The target is an HTH GntR-type domain-containing protein from an unclassified Micromonospora: MPTPHYGQPRYRTIADELRQRIEGGIIPPGSLLPAESALTAEFRASRGTIRQAIAALREAGLAATEHGRGTYAVAASLGDGSHVEVRRQQVPADGRLSLLFGLEEGAMLVEHEEVKRRGDYVESVVRTYRRST

The starting design is an 87-residue minibinder: NVVAEKEKGGISQVVSIKSVEEKKDGYNVELEALFTFPDKNGNLIVNISPKYFPIKKKGAEKKLEKKIKKFAKDSWKKAEKIKKAFQ

Modelled complex:
């Protein structure tokens, strides 16, 4: 077992643990991180400390916050100056998707969306659709 | 406007032009590849759209043809990886 890391600020220890979960696949890219309240309970840390840890993850490019949706794990940089943001959500089927799935228009589908960015622009979008049941 | 189709190994690909925007010096063309994986649990459809695809006016038809072929090939490889990830 590794030796405890003394002298490190608490928020950095927490960020390192969350980073390992993200990089190790326990928190997959595109999935939500636990809510702040769950994290304060798990780590026995203040909300301020948890917010600092999440900010460190965002600065490292490992998390992103979307207003009204929460904080998501982000795929690591691809080493070519690009990165992929992943989102999973339910969306109503449009006319084309409903026809392809044999469903009524408006039937709910699970959408996995990958957005590849390079610098300030979106390079590509990949959307994968499945039935919700 | 379908511009390429391919079916192989249980994967169906349709490549389409979604939009063409004329610019002073050329066109910005939006391409789309739609993949269908027909099997019993194959309620999987993959849509791949590059967001930026500029074509200059001089030689535009030939340049677009080359980009469509490259896009079809590249998107096919990506769809195979996605299929493995969801199977």
């Amino acid at each position: 077992m590794p030796t405890p890391h003394y002298g490190q600020p608490r928020y950095r220890t927490i960020a390192d643990e969350l980073r390992q979960r993200i990089e190790g696949g326990i928190i997959p890219p595109g999935s939500l991180l636990p809510a702040e309240s769950a994290l304060t309970a798990e780590f026995r840390a203040s909300r301020g400390t948890i917010r600092q840890a999440i900010a460190a993850l965002r600065e490292a490019g490992l998390a992103a916050t979307e207003h009204g949706r929460g904080t998501y794990a982000v795929a690591a940089s691809l080493g070519d100056g690009s990165h992929v943001e992943v989102r999973r959500q339910q969306v109503p089927a449009d006319g084309r998707l409903s026809l392809l799935f044999g469903l009524e228009e408006g039937a709910m589908l699970v959408e996995h969306e990958e957005v590849k960015r390079r610098g300030d622009y979106v390079e590509s979008v990949v959307r994968t659709y499945r039935r919700s049941t | 406007n379908v511009v390429a189709e391919k079916e192989k190994g249980g994967i169906s690909q349709v490549v389409s032009i979604k939009s063409v925007e004329e610019k002073k010096d050329g066109y910005n063309v939006e391409l789309e590849a739609l993949f269908t994986f027909p099997d019993k649990n194959g309620n999987l459809i993959v849509n791949i759209s590059p967001k930026y695809f500029p074509i200059k006016k001089k030689g535009a038809e030939k340049k677009l043809e080359k980009k469509i072929k490259k896009f079809a090939k590249d998107s096919w490889k990506k769809a195979e990886k996605i299929k493995k990830a969801f199977q």

The site has two parts: a helical patch bearing the target's Arg96, Leu97, Leu100 and Phe101, and a sheet with an accessible strand running from Val122 to Arg130. The binder's fourth strand pairs with that strand through backbone hydrogen bonds. Its third strand reaches Arg96, and its helix rests against Thr128 and Arg130. Residues numbered 96 and above belong to the target, and lower numbers to the binder unless stated otherwise.

All structures and binding outcomes here are computed, not measured. Each mutant is built on, and compared with, the baseline, meaning the best design so far.

## Mutant 1

With Asn43Gln + Leu44Tyr + Lys51Leu in place, the binder is predicted to underperform the baseline. The original residues span the fourth strand: Asn43 touches Phe101, Leu44 touches Thr128, and Lys51 lies against Val122 and pairs with the Glu123 backbone. The mutant has no reliable placement on the target, so its contacts cannot explain the loss.

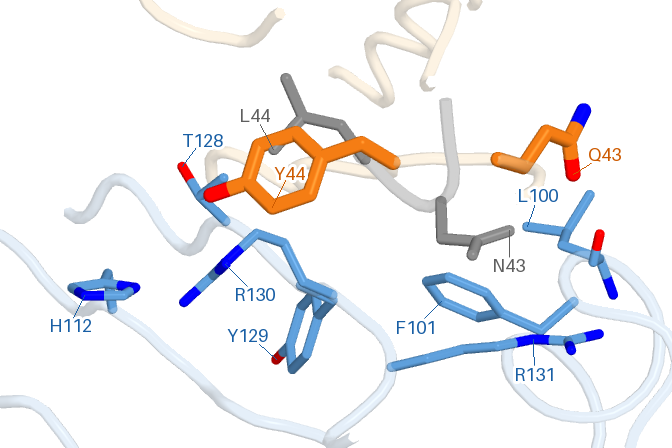
Leu44Tyr and Asn43Gln overlaid on the earlier pose near Phe101 and Thr128, with old side chains gray, new ones orange and target residues blue. Throughout, dashed lines are the polar contacts of just the one model drawn; the discussion ignores those that don't recur across predictions.

## Mutant 2

Following Glu32Gln + Leu34Glu + Ile45Asn, the binder is expected to bind more weakly. In the baseline, Glu32 forms a salt bridge with Arg96, Leu34 leans on that arginine, and Ile45 nestles against Leu100, Phe101 and Tyr129. No dependable pose emerges. Neutralizing the acid and making both hydrophobic residues polar could each contribute.

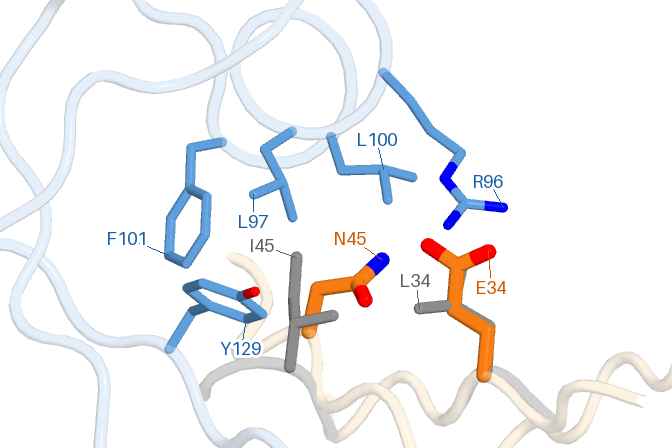
Ile45Asn and Leu34Glu overlaid on the earlier pose beside Arg96, Leu100 and Phe101.

## Mutant 3

Carrying Asn43Gln alone, the binder is impaired in predicted binding. Glutamine keeps the amide that sits by Phe101 and adds just a methylene, yet the pose becomes uncertain. The cause is unclear, but this edit could account for mutant 1 by itself.

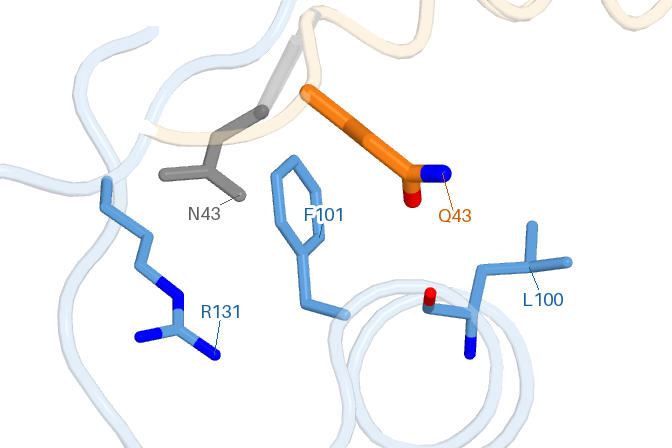
Asn43Gln overlaid on the earlier pose near Leu100 and Phe101.

## Mutant 4

What Ile45Val + Asn47Ala + Ile48Arg produces is weaker computed binding. The edits shrink the side chain against Leu100 and Phe101, trim the residue paired with the Arg127 backbone, and replace the isoleucine on Val126 with a charged residue. Lost hydrophobic packing is a plausible cause, though there is no trustworthy pose to confirm it.

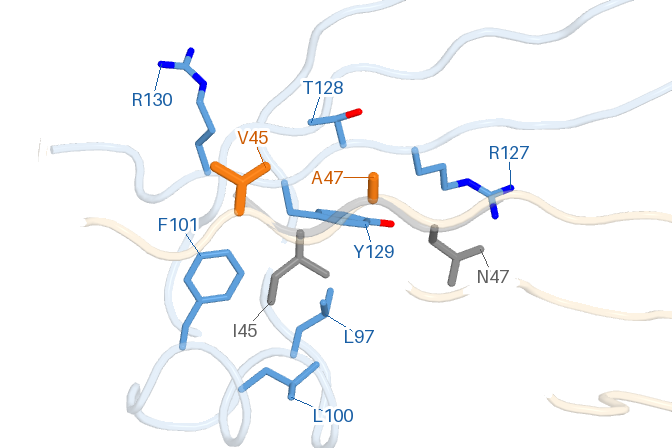
Ile45Val and Asn47Ala overlaid on the earlier pose near Leu100, Phe101 and Arg127.

## Mutant 5

Glu32Asp + Asn43Tyr + Leu44Trp, when placed in the baseline, shifts predicted binding unfavorably. The acid facing Arg96 gets shorter, and large rings replace the residues touching Phe101 and Thr128. The rings may be hard to accommodate, but the mutant's position is too uncertain to tell.

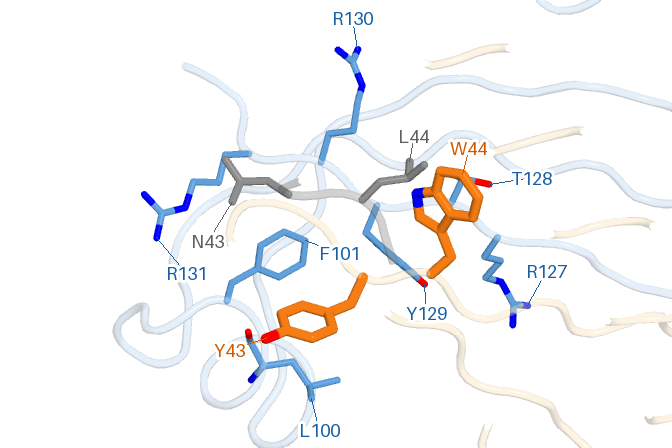
Asn43Tyr and Leu44Trp overlaid on the earlier pose near Phe101 and Thr128.

## Mutant 6

With Leu34Gln + Asn43Phe + Asn47Arg in place, the binder falls below the baseline in the predictions. The replaced residues meet Arg96, Phe101 and Arg127, respectively. A phenylalanine beside Phe101 looks attractive on paper, but in this combination it yields no credible complex.

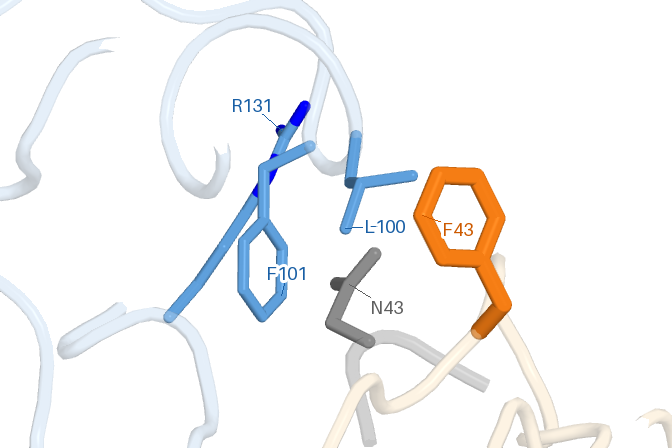
Asn43Phe overlaid on the earlier pose near Leu100 and Phe101.

## Mutant 7

Following Lys51Tyr, the binder is predicted to bind far more strongly, and this mutant becomes the baseline. Lys51 contacts Val122 and Glu123, whereas Tyr51 makes no lasting contact with the target. Instead, the pose shifts. Ile45 leaves Leu100 and Phe101, Leu44 moves from Thr128 to Phe101, and Val46 reaches Leu97. Lys18 also ends up near the similarly charged Arg96.

The gain therefore appears indirect. Tyrosine, which suits β-strands, may favor an alignment that turns Leu44 and Val46 toward the hydrophobic patch.

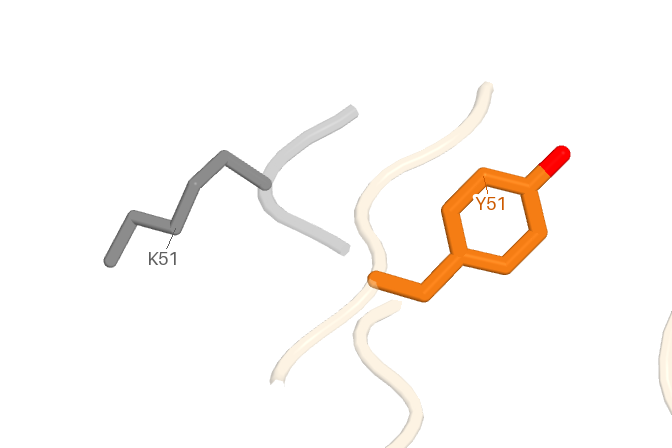
Lys51Tyr, with the old binder overlaid on the new pose and no target residue near enough to draw.

## Mutant 8

Carrying Asn47Thr + Ser49Ile + Pro54Phe, the binder is improved in predicted binding, and all three edits are carried forward. Thr47 retains the hydrogen bond from Asn47 to Thr128. Ser49 only grazes Val125 and Val126, while Ile49 packs against Val126. Position 54 stays clear of the target, and a Lys78 salt bridge to Glu114 disappears. The added packing may help, as may the greater strand preference of all three new residues, but no edit is isolated.

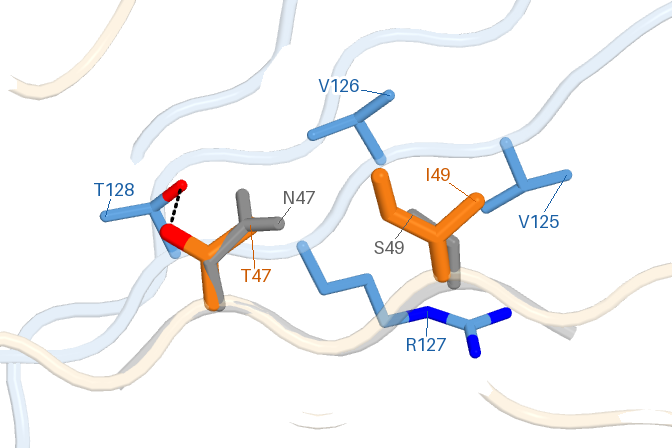
Asn47Thr and Ser49Ile beside Val126 and Thr128.

## Mutant 9

What Leu44Gln + Val46Ile + Ile48Thr produces is weaker modelled binding. Gln44 stays on Phe101 but trades packing against Leu100 for a hydrogen bond to its backbone. Ile46 preserves the contacts of Val46 with Leu97, Leu100, Phe101 and the Tyr129 backbone. Thr48 still pairs with Arg127 but loses the packing of Ile48 on Tyr129. The strand pairing survives, so reduced nonpolar contact is a reasonable suspect.

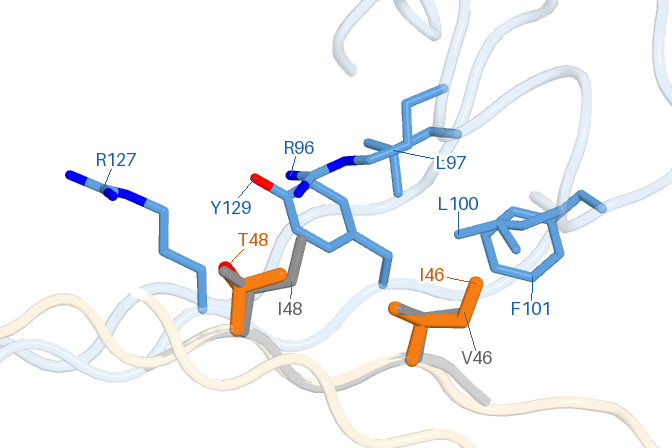
Val46Ile and Ile48Thr among Leu97, Leu100, Phe101, Arg127 and Tyr129.

## Mutant 10

Leu44Phe + Thr47Glu + Ile49Leu, when placed in the baseline, sharply worsens predicted binding. The binder adopts another pose, in which Phe44 still covers Leu100 and Phe101 but now pairs with the Tyr129 backbone, formerly the role of Val46. Glu47 loses the Thr128 hydrogen bond and merely brushes Val125 and Val126, while position 49 moves from Val126 to Ser124. The strand seems to have slipped into a poorer register.

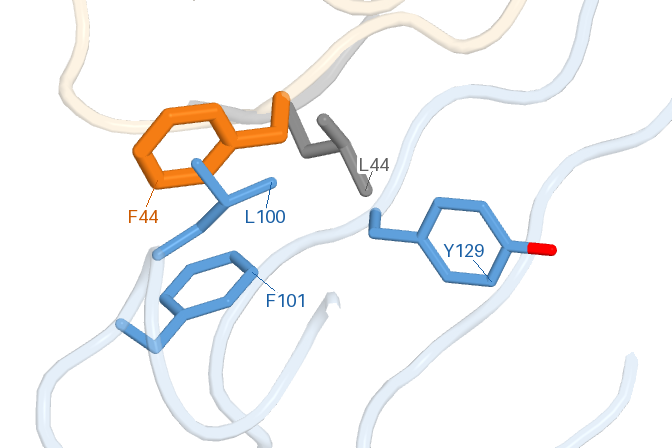
Leu44Phe near Leu100, Phe101 and Tyr129, with the old binder overlaid on the new pose.

## Mutant 11

With Leu44Glu + Ile48Glu + Phe86Tyr in place, the binder is computed to underperform the baseline by a wide margin. The original residues contact Leu100, Phe101, Arg127, Tyr129 and Thr128, but their replacements land elsewhere. Glu44 skims the target's Val86 to Arg88, Glu48 pairs with the target's Val84, and Tyr86 hydrogen-bonds to the target's Glu85. Burying acids against the original hydrophobic surface is probably too costly.

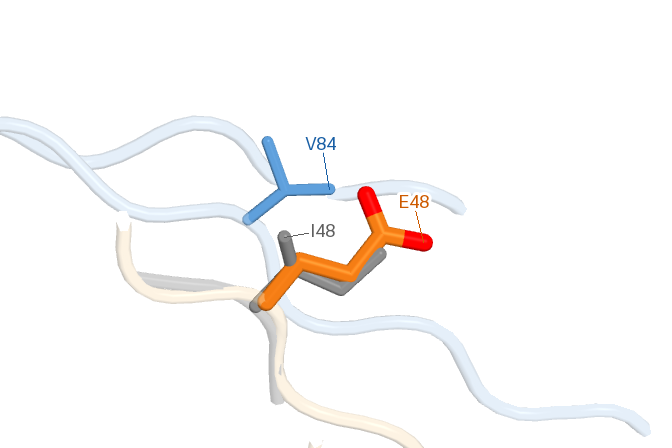
Ile48Glu beside the target's Val84, with the old binder overlaid on the new pose.

## Mutant 12

Following Glu32Asp, the binder is expected to bind about as strongly as before, and the baseline keeps Glu32. Aspartate maintains the salt bridge with Arg96, presumably because the long, flexible arginine can reach either acid.

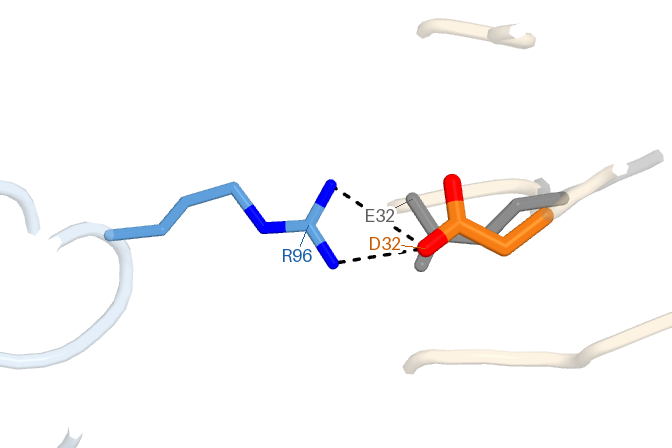
Glu32Asp facing Arg96.

## Mutant 13

Carrying Ile45Leu + Ile48Leu + Ile49Thr, the binder is impaired in modelled binding. Leu45 keeps the contact with Arg130, and Leu48 those with Arg127 and Tyr129. Thr49, however, gives up firm packing on Val126, and both Leu34 and Leu44 lose Leu100. Lys78 gains contacts with Glu114 and Val126, apparently too little to offset the looser hydrophobic fit.

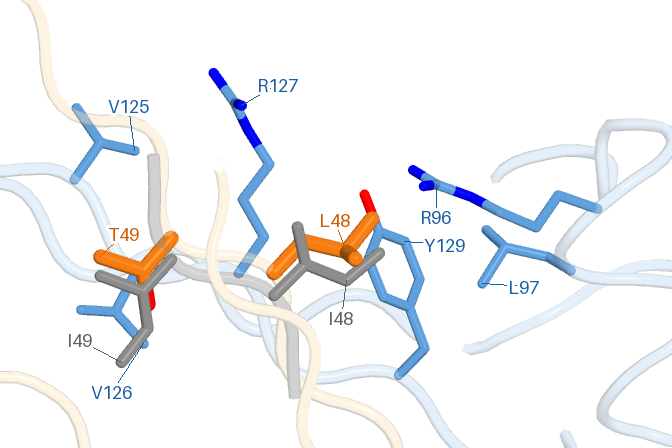
Ile48Leu and Ile49Thr beside Val126, Arg127 and Tyr129.

## Mutant 14

What Glu32Met + Leu44Lys + Ile82Lys produces is weaker predicted binding. Met32 touches Arg96 but cannot form the salt bridge. Lys44, like glutamine earlier, stays on Phe101 and swaps Leu100 packing for a hydrogen bond to its backbone. On the helix, Ile82 has only glancing contact with Val126 and Thr128, whereas Lys82 rests on Thr128 and forms a salt bridge with Glu114. These gains do not seem to repay the losses.

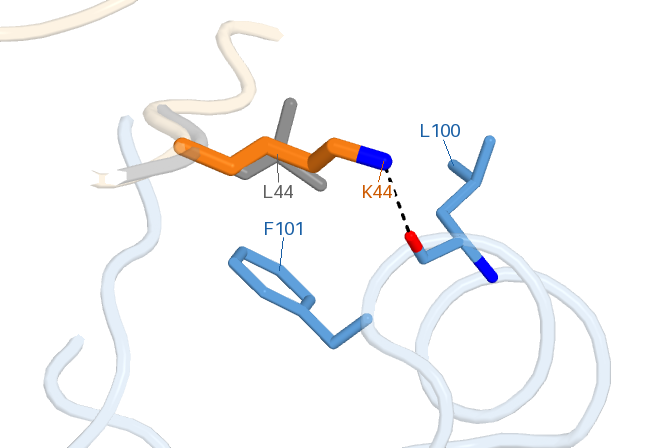
Leu44Lys beside Leu100 and Phe101.

## Mutant 15

Ile45Thr, when placed in the baseline, leaves predicted binding about where it was and is not kept. Threonine lies against Arg130 as isoleucine does, and Phe86 gains contact with that arginine. Now that position 45 faces away from the hydrophobic patch, it appears to tolerate a small polar residue.

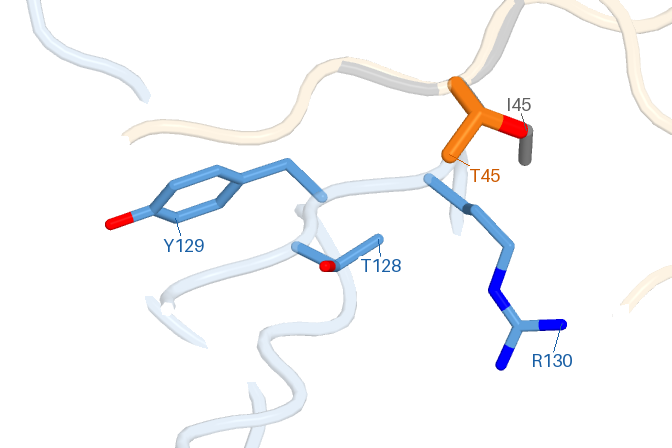
Ile45Thr near Thr128, Tyr129 and Arg130.

## Mutant 16

With Thr47Asn + Lys83His + Ala85Glu in place, the binder roughly matches the baseline in the predictions, so the baseline stands. Asn47 preserves the Thr128 hydrogen bond, and helix positions 83 and 85 do not engage the target before or after. This suggests that the gain in mutant 8 owes more to Ser49Ile or Pro54Phe than to Asn47Thr.

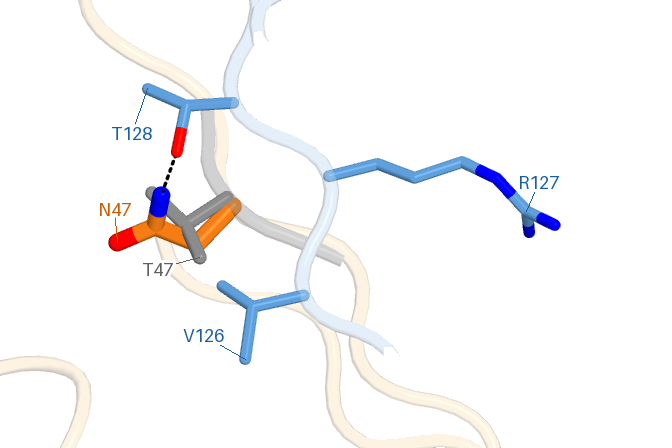
Thr47Asn near Val126, Arg127 and Thr128.

## Mutant 17

Following Lys23Glu + Ile45Phe + Pro50Asn, the binder is predicted to bind more strongly and becomes the baseline. Position 23 remains away from the target, and Phe45 takes over the packing on Arg130. Pro50 only rests against Val125, while Asn50 forms a backbone hydrogen bond with it.

As the pose shifts, Tyr52 packs on Val122 and pairs with Glu123, and Lys78 regains its salt bridge with Glu114. Leu44 loses Leu100, and Ile48 loses Tyr129. Proline lacks a backbone NH, so replacing it plausibly lets the pairing extend, although the three edits are not tested separately.

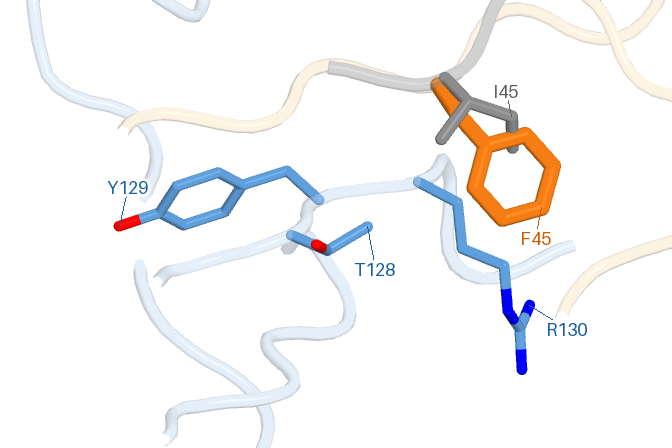
Ile45Phe near Tyr129 and Arg130, with the old binder overlaid on the new pose.

## Mutant 18

Carrying Asp25Leu + Phe45Gln + Val46Gln, the binder is severely impaired in predicted binding and takes a different pose. Loop position 25 is out of contact in both designs. Gln45 exchanges packing on Arg130 for a hydrogen bond to Arg131. Gln46 still touches Phe101 but loses Leu100 and the backbone pairing with Tyr129. Since position 45 tolerates threonine, the polar residue at 46 is the likelier cause.

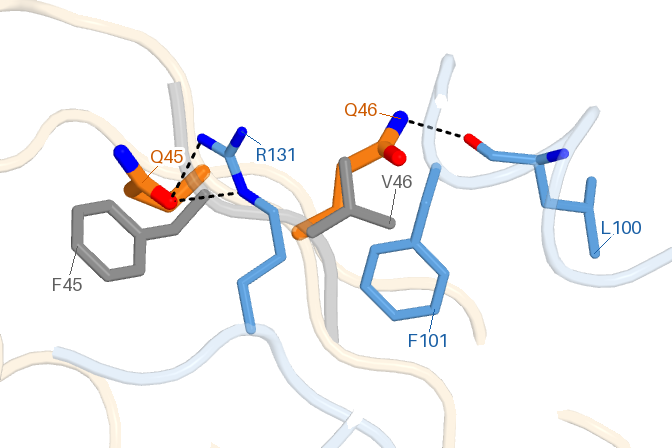
Val46Gln and Phe45Gln near Leu100, Phe101 and Arg131, with the old binder overlaid on the new pose.

## The resulting design

The best design is mutant 17, which carries Lys23Glu + Ile45Phe + Asn47Thr + Ser49Ile + Pro50Asn + Lys51Tyr + Pro54Phe. Its interface is modelled with confidence, and its predicted binding is far better than that of the starting design.

Its sequence is: NVVAEKEKGGISQVVSIKSVEEEKDGYNVELEALFTFPDKNGNLFVTIINYYFFIKKKGAEKKLEKKIKKFAKDSWKKAEKIKKAFQ

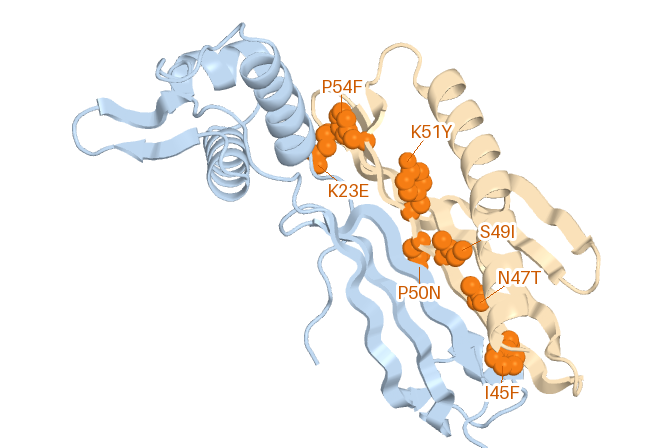
The whole final complex, with the target pale blue, the binder pale orange and side chains that differ from the start as orange spheres.

The predictions favor a binder that extends the target's sheet, with positions 46, 48, 50 and 52 pairing with Tyr129, Arg127, Val125 and Glu123, and no proline interrupting that stretch. Tyr51 brings a large predicted gain, apparently by influencing the alignment.

The favored side chains are aliphatic at 34, 44 and 46, around Leu100 and Phe101, with isoleucine at 48 and at 49, where it covers Val126. Position 47 suits threonine or asparagine, either of which hydrogen-bonds to Thr128, and position 32 suits either acid opposite Arg96. Position 45 is more permissive, with phenylalanine, isoleucine or threonine lying against Arg130. The helix adds packing from Ile82 and Phe86 on Thr128, plus a salt bridge from Lys78 to Glu114, though salt bridges to Glu114 do not track the outcomes.

The predictions disfavor polar or charged residues at 44, 46 and 48, long charged ones at 47, and rings at 44, although these appear only in combined edits. Replacing Asn43 is unfavorable in every case tried, all in the starting design. New hydrogen bonds or salt bridges do not rescue the mutants that give up hydrophobic packing while disturbing these positions.